The target is a PD-(D/E)XK nuclease domain-containing protein from the bacterium *Phascolarctobacterium succinatutens*. The binder is an 87-residue minibinder with three helices. Every structure and outcome here is a model's computed opinion of the interface, not something measured at the bench.

Target sequence: VYYNEILSQLADGVSINTTNVLSEALLHKDDVLLKQSLNKFLLETISFYDTLNENYYHGLLLGMTAIFAHDYYIYSNRESGLGRYDIMLVPKQAGLPGIVIEVKSTDKSSSASLKALASRALAQINTNKYDAELVKQGVKLIYKYGIAFSGKQAEIMTN

Starting binder sequence: DEEKKELEKLYIEVVKLFKKVKDYLSEEEREMVVFLLKSILILYYYKIKEGSVHVSYKEMIDILKQIKEFLEKVKKEMEEDEKKKKN

Modelled complex:
Amino acid sequence: VYYNEILSQLADGVSINTTNVLSEALLHKDDVLLKQSLNKFLLETISFYDTLNENYYHGLLLGMTAIFAHDYYIYSNRESGLGRYDIMLVPKQAGLPGIVIEVKSTDKSSSASLKALASRALAQINTNKYDAELVKQGVKLIYKYGIAFSGKQAEIMTN
Amino acid sequence: DEEKKELEKLYIEVVKLFKKVKDYLSEEEREMVVFLLKSILILYYYKIKEGSVHVSYKEMIDILKQIKEFLEKVKKEMEEDEKKKKN
Repeated sequence: VYYNEILSQLADGVSINTTNVLSEALLHKDDVLLKQSLNKFLLETISFYDTLNENYYHGLLLGMTAIFAHDYYIYSNRESGLGRYDIMLVPKQAGLPGIVIEVKSTDKSSSASLKALASRALAQINTNKYDAELVKQGVKLIYKYGIAFSGKQAEIMTN
Repeated sequence: DEEKKELEKLYIEVVKLFKKVKDYLSEEEREMVVFLLKSILILYYYKIKEGSVHVSYKEMIDILKQIKEFLEKVKKEMEEDEKKKKN
């Protein structure tokens, strides 16, 4: 099977430290670090984002959650129009925060309008009760992230 | 199931394509592609082995298709450059 060969090749010359920084930012509600890391990531991959839409940004964030797979159930909902969260992380054990992420994108160029869109995404989590599954499971600490993207820029609002 | 087989086939296809063009990528572009491929492999593993990942095969396929589209553009640029060197 090619998987062992793939893992060996992928391990060569690529550090996981960047993903650890992003994961730590999520776990600690460090929205400044998360924003800085996302913006750096977007800027450095200039050719990758020729066609930028919510599905593209969603895939990036989903990839960032993979390191959590050991300690979390990971849920993703890319079929929009059903009023559901984009990403939800449900802890497998007590003491870890639950995490809900809502993503929006826009063609608008200003940081202020992008912050407003991130605020709307965060408000949507609350209004539509996207954290309901976490609440039902008794998760006491719930981090909510509204993330808005425009081109190679991200803005984040958290509860 | 058909989407699982499609994902597995596409993943291998994208890894082979990456190997062909990786030297034409910037270091940052290589890191991004490897990051996404490792992420999909981890999500797939936990989906199959533990059932703890509730990410559809379609979502993973869509990510792989975006990676493929990018790498195909790089492949075209590489092939055009090789034509210029032969002249």

The site is a largely greasy surface. Target helices supply Tyr3, Ile6, Leu7, Leu10, Leu62, Met64 and Ala66, and a strand from Tyr73 to Ser76 forms one edge. Charged residues, among them Asp12, Glu44, Asp50 and Lys92, sit around it. The binder lays helix 2 across the greasy part, while its loop at positions 52 to 55 runs beside the strand. Each trial below is compared with the running best, which at first is the starting design.

## Trial 1: I42Q/L43Y/K58R

Two mutations fall in helix 2, where Ile42 packs against the target's Ala66 and Leu43 against Leu62 and Ala66. The third, in helix 3, replaces Lys58, which has little contact. The binder with I42Q/L43Y/K58R is predicted to underperform the running best, so the starting design stays. Gln42 and Tyr43 both gain hydrogen bonds to the target, yet these don't rescue the design. Perhaps polar groups pay too much to be buried on such a greasy patch.

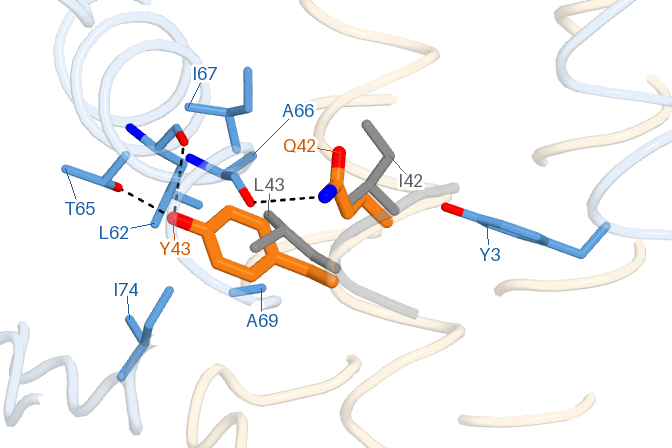
Close-up of I42Q and L43Y near the target's Leu62, Ala66 and Ile74, with the old side chains gray, the new ones orange and the target's residues blue. Here and below, any dashes link polar atoms that lie close in one sampled model; some don't hold up in repeat predictions, and the text doesn't count them.

## Trial 2: V34S/H54Y

Val34, in helix 2, packs on the target's Leu10 and Val14. His54, in the loop, packs on Tyr75, and its backbone hydrogen-bonds with the backbones of Ile74 and Ser76. V34S/H54Y is predicted to leave the binder's hold on the target as it was, and the starting design is kept. Ser34 loses Leu10, but Tyr54 preserves every contact of His54. The backbone pairing probably matters more here than which ring sits at 54.

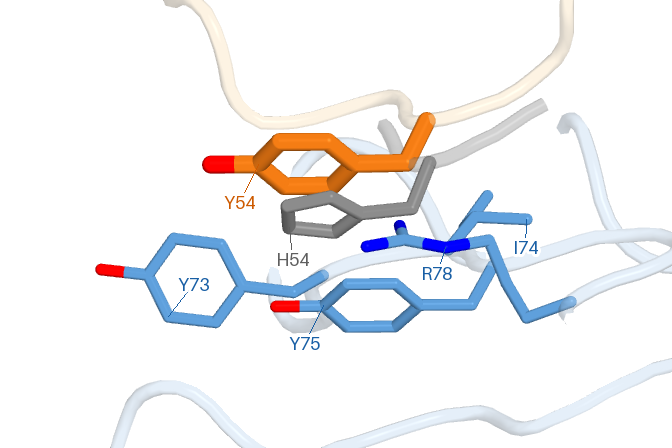
Close-up of H54Y beside the target's Tyr73, Ile74, Tyr75 and Arg78.

## Trial 3: F35V/E59H

Phe35, in helix 2, packs on the target's Thr19, Phe41, Gly63 and Met64. Glu59, in helix 3, hydrogen-bonds to His58 and Ser76 and lies against Arg78. F35V/E59H appears in the prediction to impair binding to the target severely, and the running best is unchanged. Val35 reaches only Ile16 and Thr19. His59 keeps its hydrogen bonds but leaves Arg78, where losing a negative charge may hurt. The two effects can't be separated here.

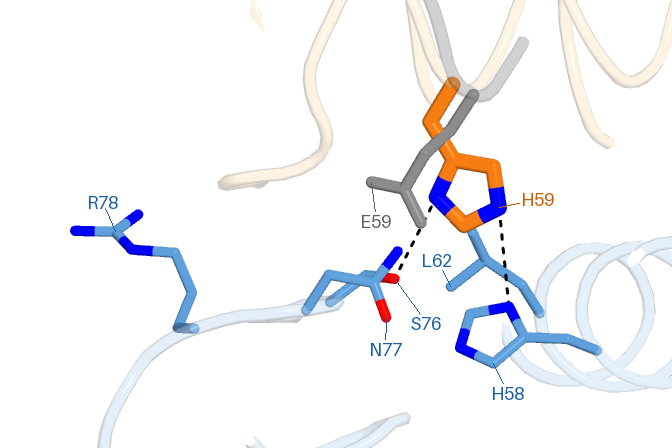
Close-up of E59H near the target's His58, Leu62, Ser76 and Arg78.

## Trial 4: E8S/Y11I

Both mutations are in helix 1. Glu8 has no steady contact with the target, and Tyr11 packs on Ile6. The binder with E8S/Y11I is expected to match the running best, which therefore stays in place. Neither new residue holds a steady contact, so the model seems to ask little of this stretch of helix 1.

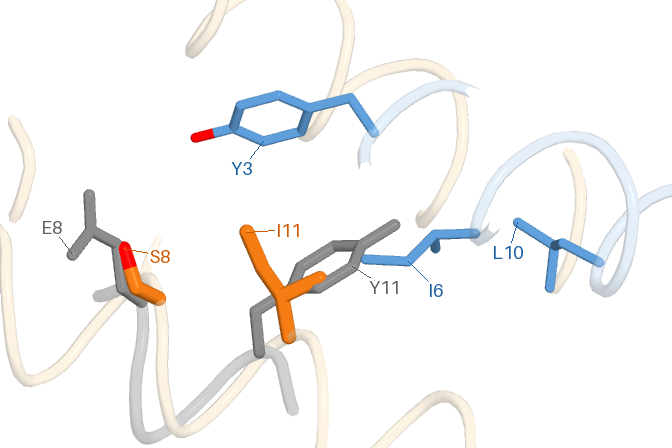
Close-up of E8S and Y11I near the target's Tyr3, Ile6 and Leu10.

## Trial 5: S52T/H54P

Both mutations sit in the loop beside the target strand. Ser52 packs on Tyr73 and pairs, backbone to backbone, with Ile74; His54 pairs the same way with Ile74 and Ser76. S52T/H54P is predicted to leave the hold on the target much looser, and the starting design carries on. All of those backbone hydrogen bonds disappear. Proline has no backbone N–H to offer, which likely explains at least part of the damage.

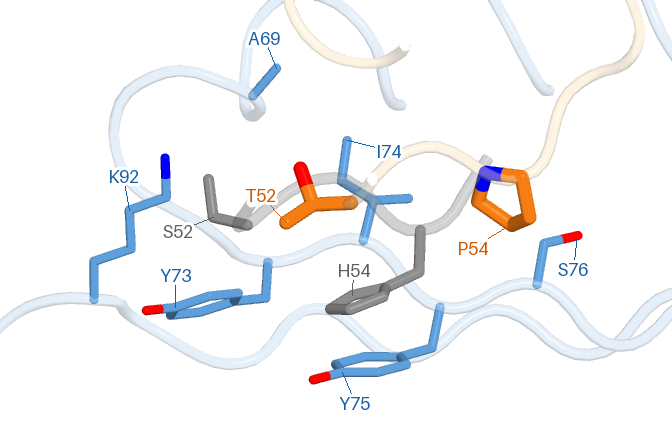
Close-up of S52T and H54P along the target's Tyr73, Ile74, Tyr75 and Ser76.

## Trial 6: L36P/L41F/K73M

In helix 2, Leu36 lies loosely near the target's Phe48 and Gly59, and Leu41 packs on Tyr3 and Leu7. In helix 3, Lys73 forms a salt bridge with Asp50. L36P/L41F/K73M appears, by the model's reckoning, to impair binding to the target badly, and it is not carried forward. Phe41 still finds Ile6 and Leu7, but Met73 can't replace the salt bridge. The likeliest culprit is Pro36, since proline tends to disrupt the middle of a helix, though no trial isolates it.

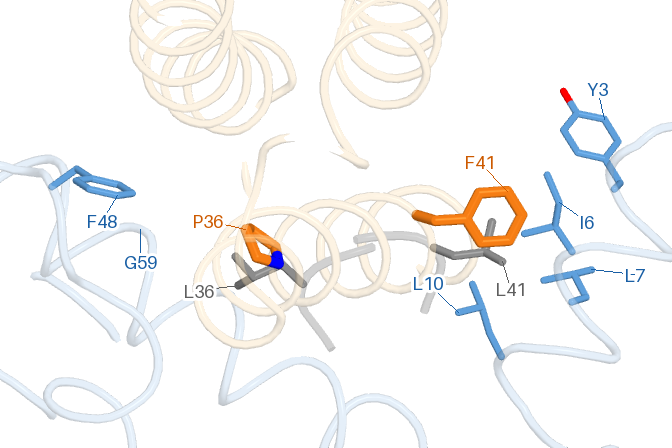
Close-up of L36P and L41F near the target's Tyr3, Ile6, Leu7 and Gly59.

## Trial 7: V34F/F35V

These neighbors in helix 2 exchange side chains. Val34 starts on the target's Leu10 and Val14, and Phe35 on Thr19, Phe41, Gly63 and Met64. The binder with V34F/F35V is predicted to match the running best, so the starting design remains. Val35 loses all steady contact, while Phe34 packs on Leu10, Ala11, Val14 and Ile16. The new aromatic contacts may make up for the lost ones.

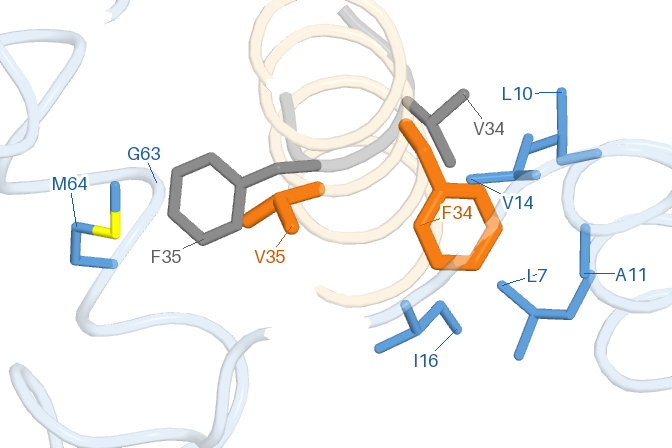
Close-up of V34F and F35V among the target's Leu10, Val14, Ile16, Gly63 and Met64.

## Trial 8: K16R/K38F

Lys16, in helix 1, has no steady contact. Lys38, in helix 2, only grazes the target's Leu10 and Ile16. K16R/K38F is predicted to leave the hold on the target looser, and the starting design is retained. Phe38 does pack on Leu7 and Ile16, so the local contacts don't explain the loss. One possibility is that a greasy ring suits this spot less well than a charged chain that can stay in water.

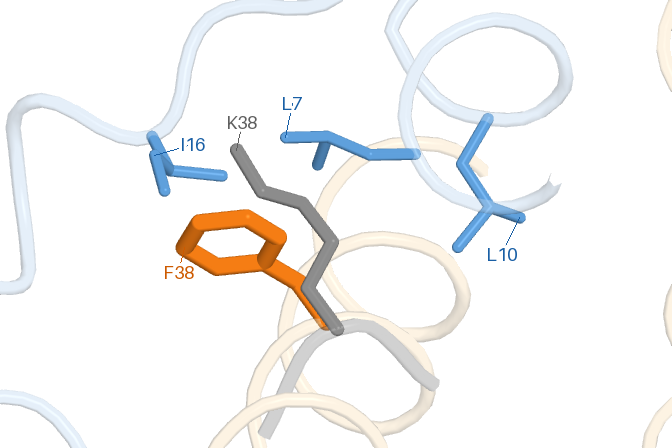
Close-up of K38F near the target's Leu7, Leu10 and Ile16.

## Trial 9: S39H/V55G

Ser39, in helix 2, packs on the target's Gly63 and hydrogen-bonds to its backbone. Val55, in the loop, packs on Leu62 and Ser76. S39H/V55G appears in the prediction to impair binding to the target heavily, and the running best stands. His39 touches Gly63 and Ala66 but loses the hydrogen bond, and Gly55 barely reaches Ser76. Both positions probably contribute, as glycine has no side chain to fill Val55's place.

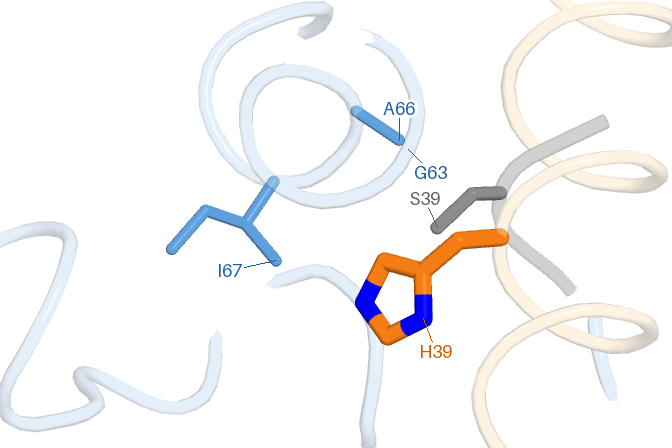
Close-up of S39H beside the target's Gly63, Ala66 and Ile67.

## Trial 10: S52R/E59H

Ser52 is the loop residue on the target's Tyr73 and Ile74, and Glu59 is the helix 3 residue that binds His58 and Ser76. The binder with S52R/E59H is predicted to underperform the running best by a wide margin, so nothing changes. Arg52 keeps the backbone pairing but sits close to Lys92, and the nearby salt bridge from the binder's Glu50 to Lys92 is lost. Like charges repelling one another may be part of the cause. His59 again loses Arg78, and this time the hydrogen bonds too.

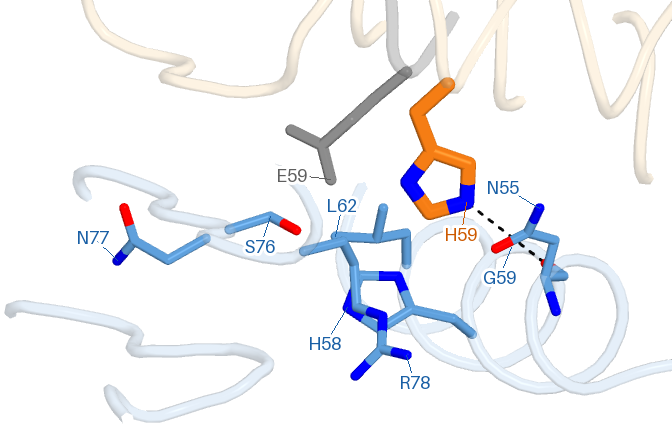
Close-up of E59H near the target's His58, Leu62, Ser76 and Arg78.

## Trial 11: K38F/E50D/S52T

Lys38 grazes the target's Leu10 and Ile16 from helix 2. Glu50, at the end of that helix, forms a salt bridge with Lys92, and Ser52 follows in the loop. K38F/E50D/S52T is predicted to leave the hold on the target looser, and the starting design continues. Thr52 keeps its pairing with Ile74 and adds a hydrogen bond to Lys92, but Asp50 barely touches that lysine. Aspartate's shorter side chain may simply fall short.

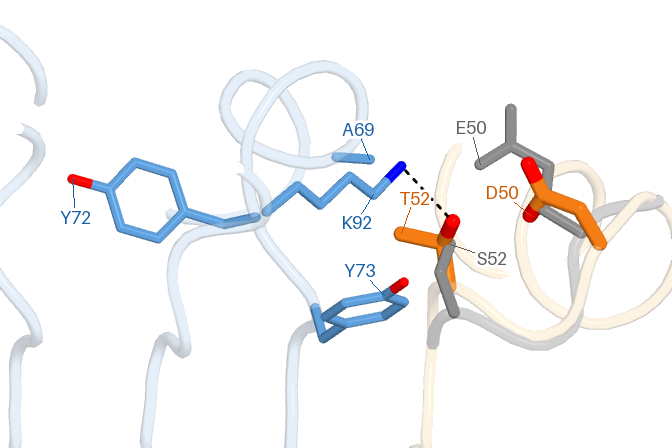
Close-up of E50D and S52T near the target's Ala69, Tyr73 and Lys92.

## Trial 12: S39L/Q66N

Ser39 hydrogen-bonds to the backbone of the target's Gly63. Gln66, in helix 3, packs on Tyr56. S39L/Q66N appears, in the model's view, to impair binding to the target greatly, and it is dropped. Leu39 gains Ala66 but can't form the hydrogen bond, and Asn66 shifts from Tyr56 to Tyr49. The lost hydrogen bond is a plausible cause, though Asn66 could share the blame.

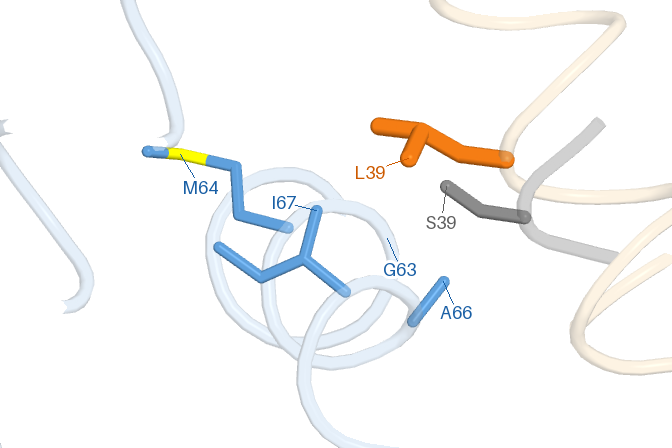
Close-up of S39L beside the target's Gly63, Met64 and Ala66.

## Trial 13: K38R/H54Y/Q66M

Three positions seen before change together: Lys38, grazing Leu10 and Ile16; His54, paired with the target strand; and Gln66, on Tyr56. The binder with K38R/H54Y/Q66M is predicted to outbind the running best and takes its place. Arg38 packs on Leu7, Tyr54 keeps its pairing, and Met66 spreads over Phe48, Asn55 and Tyr56. A greasy side chain at 66 may suit these aromatic neighbors, but the trial alone can't assign the credit.

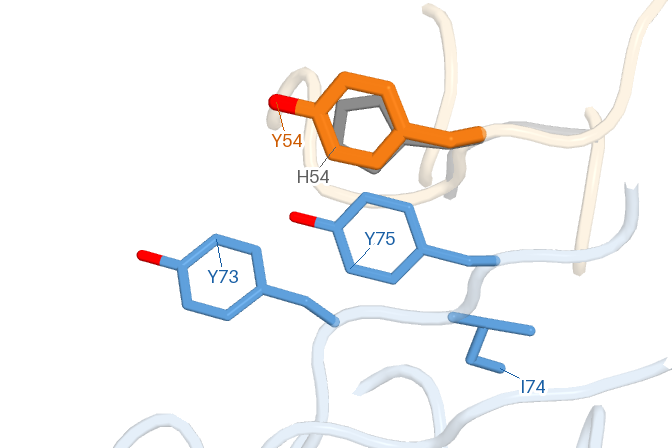
Close-up of H54Y along the target's Tyr73, Ile74 and Tyr75.

## Trial 14: L43W/S52Y

Leu43 packs on the target's Leu62 and Ala66. Ser52 now hydrogen-bonds to Lys92 as well as pairing with Ile74. L43W/S52Y is predicted to leave the hold on the target far looser, so the design from Trial 13 stays. Trp43 and Tyr52 both keep packing, but the hydrogen bond and the Glu50 salt bridge to Lys92 are gone. Two bulky rings may be crowding the interface.

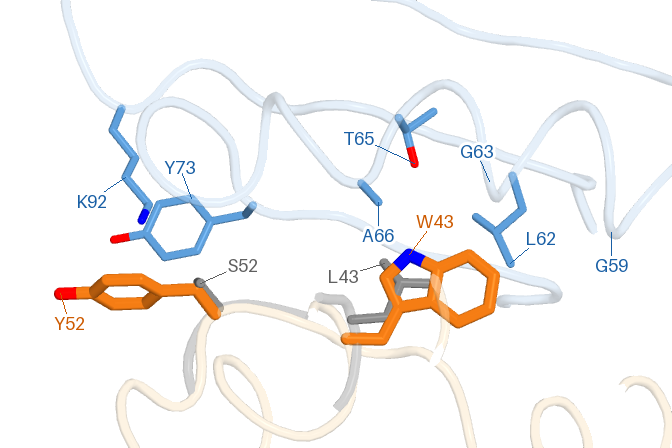
Close-up of L43W and S52Y near the target's Leu62, Ala66, Tyr73 and Lys92.

## Trial 15: R38K/Y54H/M66I

Arg38 packs on the target's Leu7, Tyr54 on Tyr75, and Met66 on Phe48, Asn55 and Tyr56. The first two mutations restore the starting residues, while the third brings in a new one. R38K/Y54H/M66I appears to have no effect on predicted binding to the target, and the running best is kept. Ile66 holds Asn55 and Tyr56. Since this design differs from the starting one only at 66, the gain in Trial 13 probably came mostly from a greasy residue there.

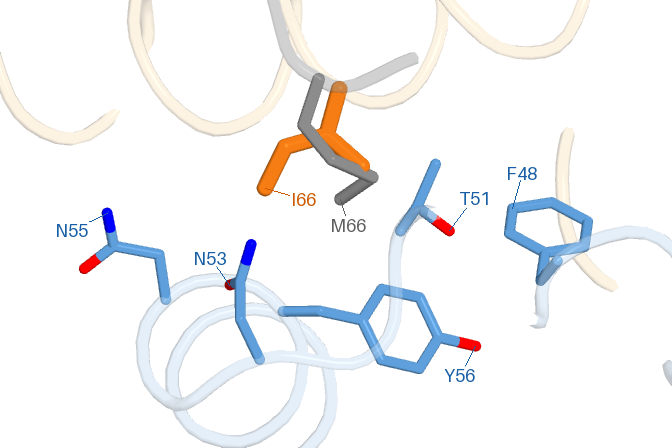
Close-up of M66I near the target's Phe48, Asn55 and Tyr56.

## Trial 16: E28P/L36F

Glu28, near the start of helix 2, packs on the target's Glu44 despite their like charges. Leu36, farther along, packs on Gly59. The binder with E28P/L36F is predicted to outbind the running best and replaces it. Pro28 still touches Glu44 without the repulsion, and Phe36 reaches Tyr56, Gly59 and Leu60. Either change could help; the wider aromatic contact is one likely source.

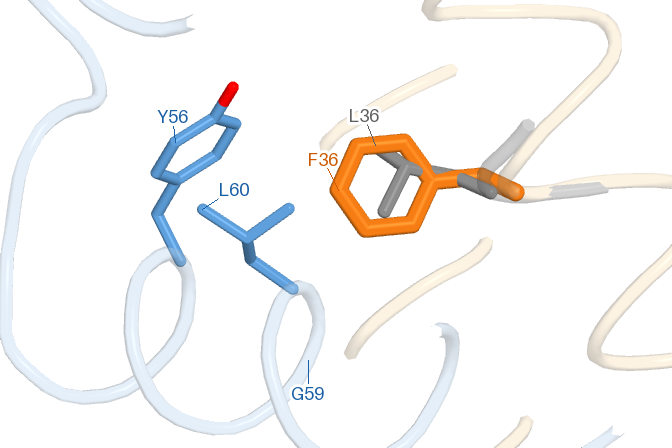
Close-up of L36F against the target's Tyr56, Gly59 and Leu60.

## The overall best

The best design overall is the one from Trial 16, which carries E28P/L36F/K38R/H54Y/Q66M relative to the start and is predicted to bind better than it.

Final binder sequence: DEEKKELEKLYIEVVKLFKKVKDYLSEPEREMVVFFLRSILILYYYKIKEGSVYVSYKEMIDILKMIKEFLEKVKKEMEEDEKKKKN

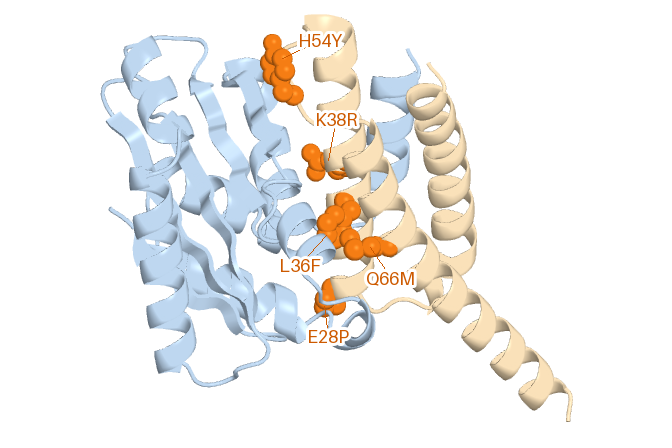
The whole final complex, with the target pale blue, the binder pale orange and the side chains that differ from the start shown as orange spheres.

## What this target wants from a binder

The predictions favor a greasy helix 2 with a few exact polar contacts. Positions 42 and 43 do best with aliphatic side chains facing Leu62 and Ala66, though every change there came with others. Phe36 and a greasy residue at 66, Met or Ile, suit the surface around Tyr56. Position 34 is tolerant, and Phe35 seems replaceable only when its neighbor compensates.

Small, polar Ser39 is worth keeping for its hydrogen bond to Gly63, since both replacements fared badly, if in mixed company. Glu59 also looks valuable: histidine failed there twice, with different partners. Glu50 seems the right length for Lys92, and a basic residue at 38 is favored over phenylalanine.

In the loop, the backbone pairing with Ile74 and Ser76 is the thing to protect. Position 54 accepts His or Tyr, whereas proline is best avoided, as it is in mid-helix at 36. Ser52 is the safest choice at its position, although none of its replacements was tested alone.